Student: What chemical problem does this site pose?

Tutor: The target, a putative acyl-CoA-binding protein from Megachile rotundata, presents a loop rich in leucine and proline beside acidic helical stretches and an aspartate-rich tail. An antibody Fv has to meet both greasy and charged surface. Every structure and binding outcome here comes from a model's prediction, not from measurement.

Student: The target sequence is MSLEQKFKEAASAFKALLTPPTEEEYTQCYGLFKQATVGDVNIPDPGMKDRQEKKKWDAWKGKEGMSKDAAKEEYIKRVDILVKKDDDD
The starting design, our first baseline, is VH: QVQLVQSGAEVKKPGSSVKVSCKASGGSFFYQYFSWVRQAPGQGLEWMGGILLMLDTTNYAQKFQGRVTITADESTSTAYMELSSLRSEDTAVYYCARLWNEERDHLSFYWGRGTLVTVSS VL: DIQMTQSPSTLSASVGDRVTITCRASEGIRNWLAWYQQKPGKAPKLLIYKASNLESGVPSRFSGSRSGTEFTLTISSLQPDDFATYYCQQFNSRLSTFGGGTKVEIK

Computed backbone of the complex, before any changes:
């Protein structure tokens, strides 16, 4: 299975999690997803006025410099951890 | 700890609609899962549905599909449940509940005080 | 939707009795089950989460267990404060189901 196909399957699995992700889990995956699909952050810092958008922007900015393929590989690893937590009892 | 403040009791006529609000304080509203549960007099608890903004998901119990609409307004930290085509058997206390998931392995709910909705002709 | 079959629907007991309440799921639900106590006019109060974990502030006479799709709430020695109605709840991100409830009454 290609890297691109593995990445798309991971994105689908994230949305299908049977337990809701925490704020931290969501934010880590969001930053990697944006780096993987867009590349380096390309919008201005939203500032502290909108704390939610600021957290998402910081997570994406924090991945700056990662290649798209490296971000895809890391995203797949992070989602796999979350899926395995869903399977544990 | 998040507090949940629900709107006041309502009296409605059959065939009308009701929209109950649930204002959450504390925590980041976007990441929180909200559920609606009702209890008719002398009856058990019925899960109606839930909403999670961060995944853009809304799910409904099969029994209420087509009559219930659950929404949320992030700017006011308020979740809503609207039930349409009201009947007398919809008379119940309607609870909102928020999932406690600061750690993913604690899957239980904090509950509001409830909102009595009375449907009478 | 998942069915949660709770039994018994009503239970008469005396102070000091061991009380056992059962919920059976129609399919596998892992340990994603909670137990609640409810008194008239009040919202449900959490007792047990994830099948067997005692919530903070809940007396140790309450315990939960799981065998496959069968879940049990046990009160080791019933106290006057324990006369109430008890519910199990299954939950995941897509759906939730409550058991029908068990009313524990004074004998």
């Amino acid at each position: 299975m290609s890297l691109e196909q593995k990445f798309k399957e991971a994105a689908s699995a994230f949305k299908a999690l049977l337990t809701p992700p925490t704020e931290e889990e969501y934010t880590q995956c969001y930053g990697l997803f944006k780096q993987a699909t867009v590349g380096d952050v390309n919008i201005p810092d939203p500032g502290m006025k909108d704390r939610q958008e600021k957290k998402k922007w910081d997570a994406w900015k924090g991945k700056e410099g990662m290649s798209k393929d490296a971000a895809k590989e890391e995203y797949i690893k992070r989602v796999d951890i979350l899926v395995k937590k869903d399977d544990d009892d | 700890q998040v507090q949940l403040v629900q709107s006041g009791a309502e009296v409605k006529k059959p065939g009308s609609s009701v929209k109950v609000s649930c204002k959450a304080s504390g925590g980041s509203f976007f990441y929180q899962y909200f559920s609606w549960v009702r209890q008719a007099p002398g009856q058990g608890l019925e899960w109606m549905g839930g909403i999670l903004l961060m995944l853009d998901t809304t799910n409904y119990a099969q029994k209420f599909q087509g009559r219930v609409t659950i929404t949320a307004d992030e700017s006011t930290s308020t979740a809503y449940m609207e039930l349409s085509s009201l009947r007398s058997e919809d008379t119940a206390v309607y609870y909102c509940a928020r999932l406690w998931n600061e750690e993913r392995d604690h899957l239980s709910f904090y509950w509001g005080r409830g909102t009595l909705v009375t449907v009478s002709s | 939707d998942i069915q949660m079959t709770q039994s018994p629907s009503t239970l008469s007991a005396s102070v000091g009795d061991r009380v056992t309440i059962t919920c059976r799921a129609s399919e596998g639900i892992r340990n994603w089950l909670a137990w609640y106590q409810q008194k008239p006019g009040k919202a449900p109060k959490l007792l047990i989460y994830k099948a067997s974990n005692l919530e903070s502030g809940v007396p140790s006479r309450f315990s939960g267990s799981r065998s496959g799709t069968e879940f049990t709430l046990t009160i080791s020695s019933l106290q006057p404060d324990d006369f109430a109605t008890y519910y199990c709840q299954q939950f995941n991100s897509r759906l939730s189901t409550f058991g029908g409830g068990t009313k524990v009454e004074i004998k």

I mark heavy and light chain residues H: and L:, numbered sequentially along each chain, and leave target residues unprefixed. What about N to E at position H:101, R to Y at L:30 and R to S at L:94?

Tutor: H:N101 grazes P20, P21 and T22, L:R30 forms a salt bridge with D87, and L:R94 rests on L18. The design is predicted to be severely damaging, and no reliable pose emerges. Removing positive charges and adding a negative one probably suits this acidic site poorly.

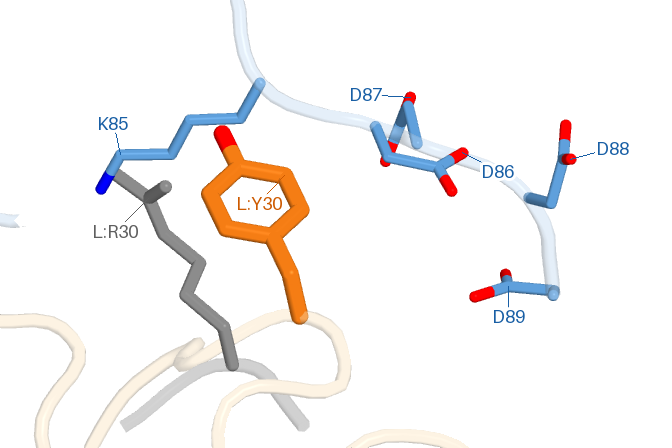
R to Y at L:30 near target K85 to D89, with the old side chain gray, the new one orange and target residues blue. Throughout, dashed lines are the polar contacts of just the one model drawn; a bond that most other predictions lack is treated as absent in the text.

Student: And E to D at H:102, H to W at H:106 and R to K at L:30?

Tutor: H:E102 skims T22, H:H106 has no lasting contact, and L:R30 binds D87 and the D86 backbone. Predicted binding is essentially unchanged, so the baseline stays. Lysine loses the backbone hydrogen bond but keeps the salt bridge, which may be what counts.

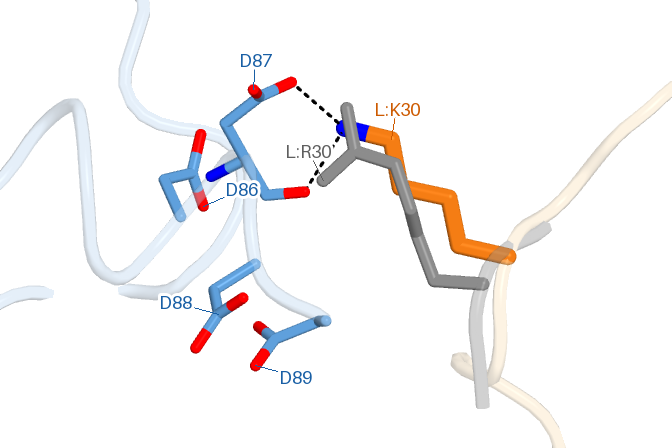
R to K at L:30 beside target D86 to D89.

Student: What of S to A at H:28, L to G at H:52 and D to H at H:56?

Tutor: H:S28 lies lightly against E23 and K55, H:L52 packs on P20, and H:D56 brushes K15. Predicted affinity falls sharply. Histidine settles against K15, but glycine leaves P20, and losing that nonpolar cover is a plausible cause.

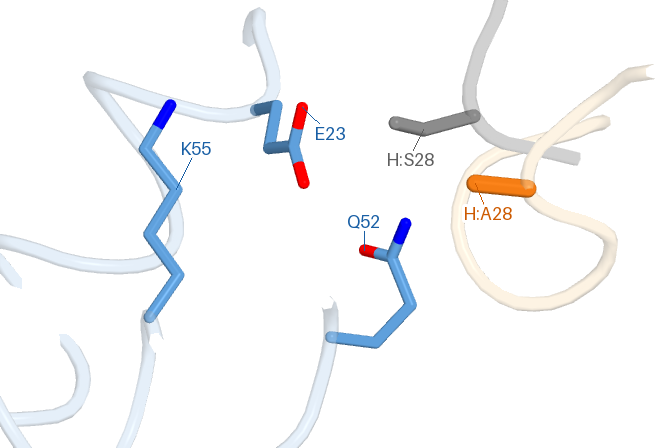
S to A at H:28 with target E23, Q52 and K55.

Student: Suppose we take F to Y at H:30, L to Y at H:52 and R to K at H:104?

Tutor: H:F30 lies against Y26 and Q52, H:L52 covers P20, and H:R104 just reaches T22 and K85. This scores below the baseline. H:Y30 adds a hydrogen bond to Y26 and H:Y52 still meets P20, but H:M54 loses P20, perhaps crowded by the larger ring.

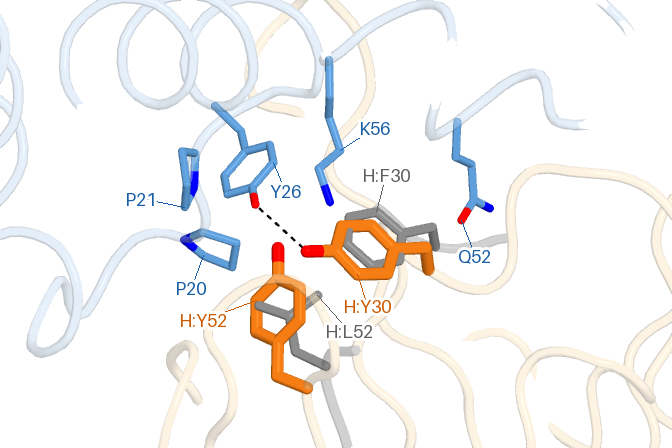
F to Y at H:30 and L to Y at H:52 with target P20, P21, Y26 and Q52.

Student: How about F to L at H:30, F to S at L:91 and R to K at L:94?

Tutor: H:F30 contacts Y26 and Q52, L:F91 has no steady partner on the target, and L:R94 contacts L18. Predicted binding is reduced. Leucine keeps Y26 and lysine gains the K15 backbone, yet L:W32 loses T19. L:F91 might support the neighboring loops from within.

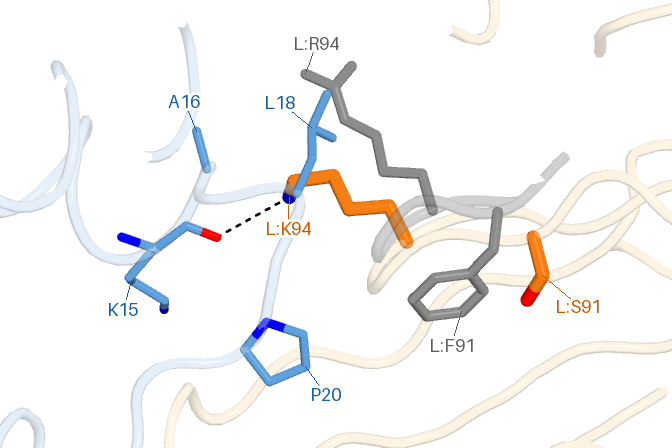
R to K at L:94 and F to S at L:91 with target K15, A16, L18 and P20.

Student: And Y to A at H:31, E to S at H:103 and L to E at H:107?

Tutor: H:Y31 packs against E23 and Y26, H:E103 grazes T22, and H:L107 sits on T19. The design is far inferior by the score. None of the new side chains holds the target, so lost packing is the likely cost.

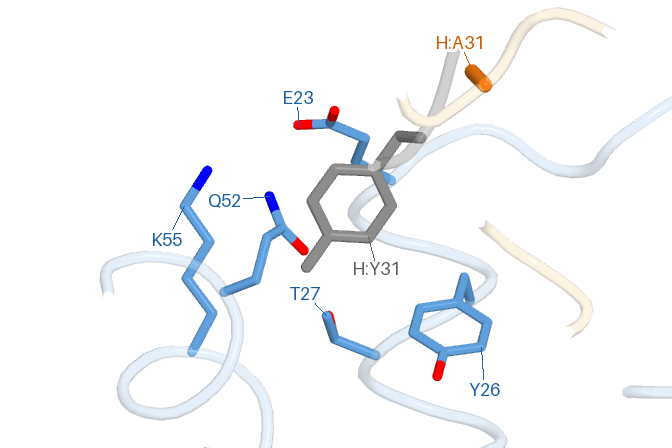
Y to A at H:31 with target E23, Y26 and T27.

Student: What happens with T to I at H:58, E to D at H:102 and W to Y at L:32?

Tutor: H:T58 makes no stable contact, H:E102 skims T22, and L:W32 lies across L18, T19 and D86. This is predicted to be advantageous, and all three replacements enter the baseline. Tyrosine keeps the packing and hydrogen-bonds to D86, side chain and backbone, while H:E103 gains the backbone of E23 and E24. A ring with a hydroxyl plausibly suits this greasy-to-acidic boundary, though its effect is not isolated.

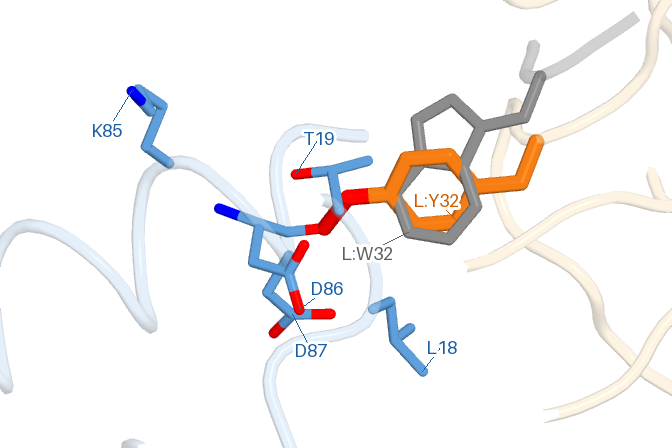
W to Y at L:32 with target L18, T19 and D86.

Student: From there, Y to P at H:33, T to I at H:57 and Y to E at L:32?

Tutor: H:Y33 and H:T57 lightly touch P20 and K15 respectively, while L:Y32 holds L18, T19 and D86. Predicted affinity falls steeply. Proline packs on P20, but glutamate gives up the ring's contacts and sits near D89, where repulsion is likely.

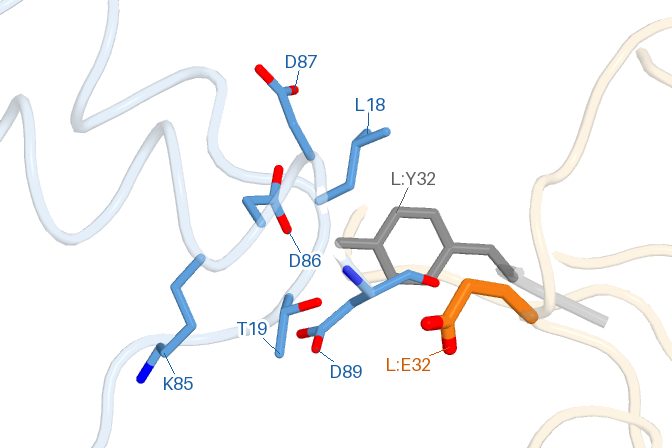
Y to E at L:32 with target L18, T19, D86 and D89.

Student: What about H to W at H:106, R to K at L:30 and N to A at L:92?

Tutor: H:H106 has no regular partner, L:R30 pairs with D87, and L:N92 packs on L18. The result scores below the baseline. The salt bridge survives, but alanine hardly reaches L18 and H:E103 loses its backbone hydrogen bonds, either of which could contribute.

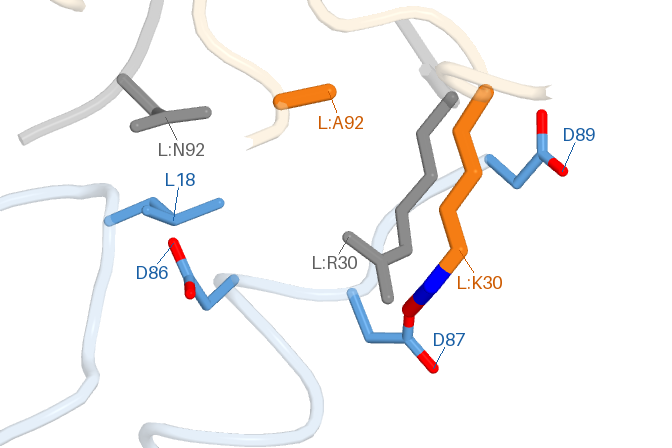
R to K at L:30 and N to A at L:92 with target L18, D86, D87 and D89.

Student: And T to I at H:57, again with H to W at H:106 and R to K at L:30?

Tutor: H:T57 brushes K15, and the other two start as before. Predicted binding is reduced. Isoleucine still only brushes K15 and lysine keeps D87, so these contacts explain little. Elsewhere, H:Y31 loses Q52 and H:E103 loses E23.

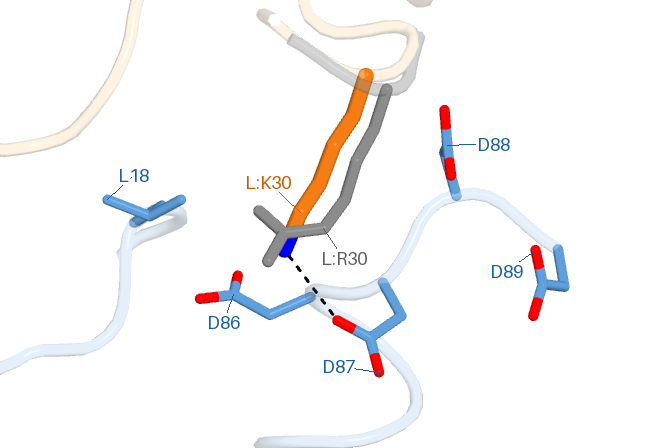
R to K at L:30 with target L18 and D86 to D89.

Student: How does L to W at H:99 fare with R to K at L:30 and N to L at L:31?

Tutor: H:L99 packs on P20, L:R30 bridges to D87, and L:N31 skims D88 and D89. Predicted affinity rises, making this the baseline. Tryptophan stays on P20, lysine keeps D87 and adds D89, and leucine only grazes D88. H:S28 also gains a hydrogen bond to E23. A broad ring against proline may help, but the credit belongs to the combination.

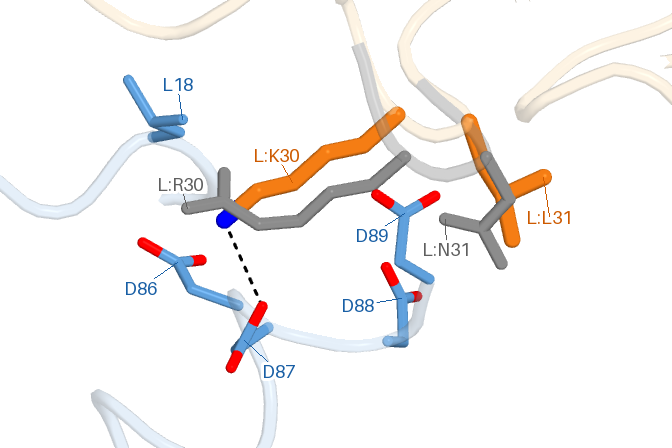
R to K at L:30 and N to L at L:31 with target L18 and D86 to D89.

Student: Then F to A at H:30, L to S at H:107 and L to Y at L:31?

Tutor: H:F30 packs against Y26 and Q52, while H:L107 and L:L31 make glancing contact with T19 and D88 respectively. This scores far below the baseline. Alanine loses Y26, serine leaves T19, and tyrosine merely skims the tail. H:N101 also loses P20 and T22. Stripping nonpolar bulk probably loosens the heavy chain's fit.

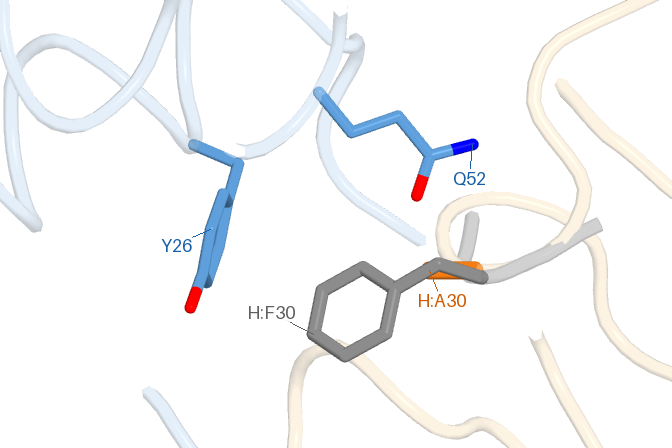
F to A at H:30 with target Y26 and Q52.

Student: What of L to D at H:52, L to G at H:107 and Y to W at L:32?

Tutor: H:L52 covers P20, H:L107 grazes T19, and L:Y32 packs on L18 and hydrogen-bonds to T19 and D86. The design is predicted to be very damaging, with no dependable pose. The starting design accommodates L:W32, so I suspect the heavy chain replacements more, especially a charge placed against P20.

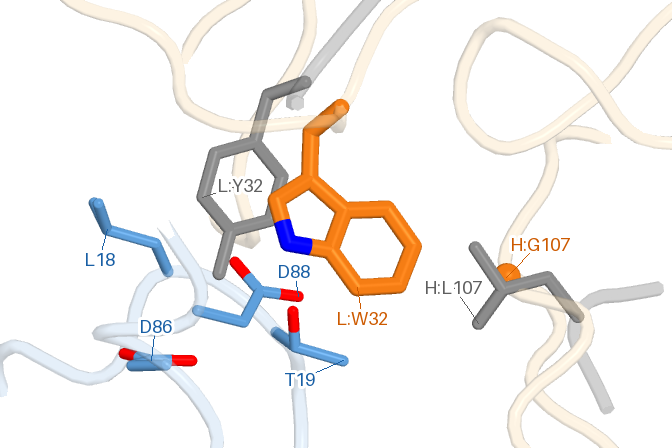
Y to W at L:32 and L to G at H:107, laid onto the earlier pose, with target L18, T19, D86 and D88.

Student: And L to F at H:55, N to K at H:101 and N to W at L:92?

Tutor: H:L55 nestles against F14 and P21, H:N101 touches T19 and T22 and hydrogen-bonds to the P20 backbone, and L:N92 meets L18. Predicted binding is greatly reduced, and the model cannot place the complex confidently. Every replacement is larger, so crowding is a reasonable guess.

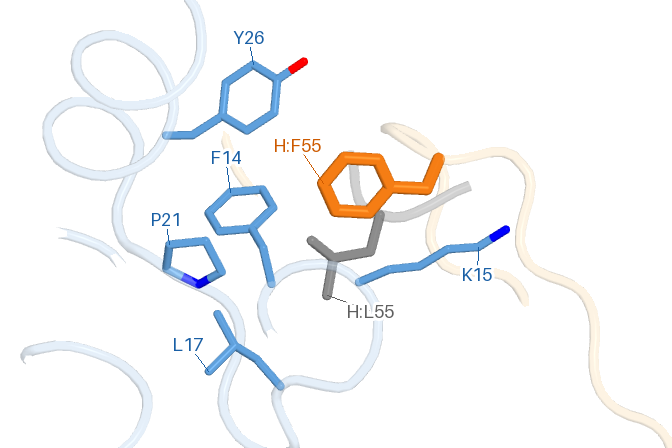
L to F at H:55, laid onto the earlier pose, with target F14, K15, L17, P21 and Y26.

Student: What about K to E at L:30, L to F at L:31 and N to E at L:92?

Tutor: L:K30 pairs with D87, L:L31 grazes D88, and L:N92 rests on L18. This is markedly inferior by the score. Phenylalanine packs on D88 and D89, and L:E92 keeps L18, but L:S93 loses its backbone-to-backbone bond with L18. L:E30 faces D87, probably turning attraction into repulsion.

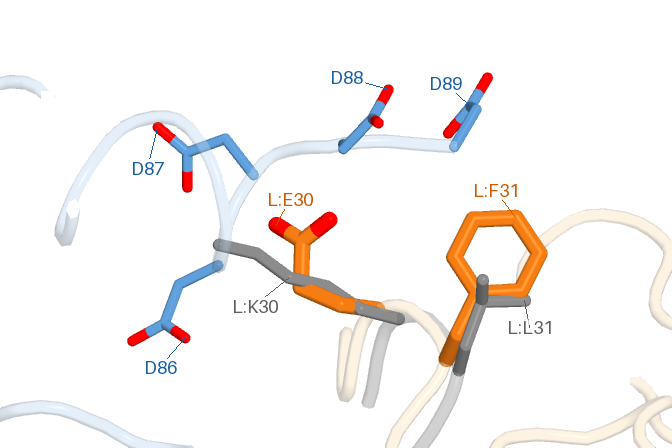
K to E at L:30 and L to F at L:31 with target D86 to D89.

Student: Which design is best overall?

Tutor: The one carrying H:I58, H:W99, H:D102, L:K30, L:L31 and L:Y32. It scores above the start, with a moderately confident predicted interface. Its sequence is VH: QVQLVQSGAEVKKPGSSVKVSCKASGGSFFYQYFSWVRQAPGQGLEWMGGILLMLDTINYAQKFQGRVTITADESTSTAYMELSSLRSEDTAVYYCARWWNDERDHLSFYWGRGTLVTVSS VL: DIQMTQSPSTLSASVGDRVTITCRASEGIKLYLAWYQQKPGKAPKLLIYKASNLESGVPSRFSGSRSGTEFTLTISSLQPDDFATYYCQQFNSRLSTFGGGTKVEIK

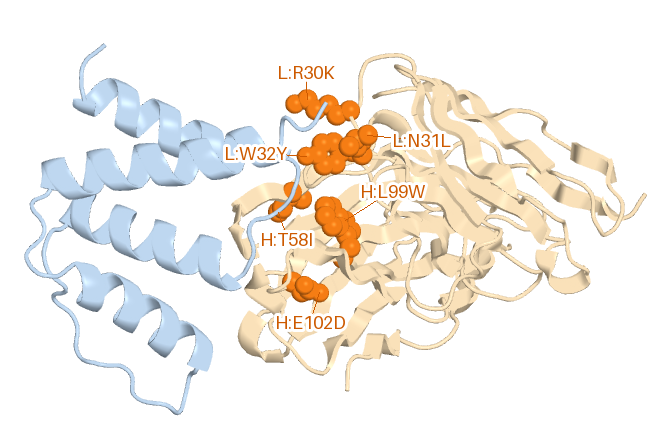
The final complex, with the target pale blue, the binder pale orange and side chains that differ from the start as orange spheres.

Student: So what does this target want from a binder?

Tutor: The predictions favor nonpolar cover for P20, P21 and F14, from H:L52, H:M54, H:L55 and H:W99, and aromatic rings at H:30 and H:31 against Y26. They favor compact polar residues along the target loop, with H:N101 and L:S93 bonding to its backbone and L:N92 against L18. Toward the acidic tail, they favor tyrosine at L:32 and lysine or arginine at L:30.

They disfavor acids at L:30 or L:32, charge at H:101, shrinking H:F30, H:Y31 or H:L107, and replacing H:L52 with glycine, aspartate or tyrosine. Since replacements always come in groups, each of these preferences remains an inference.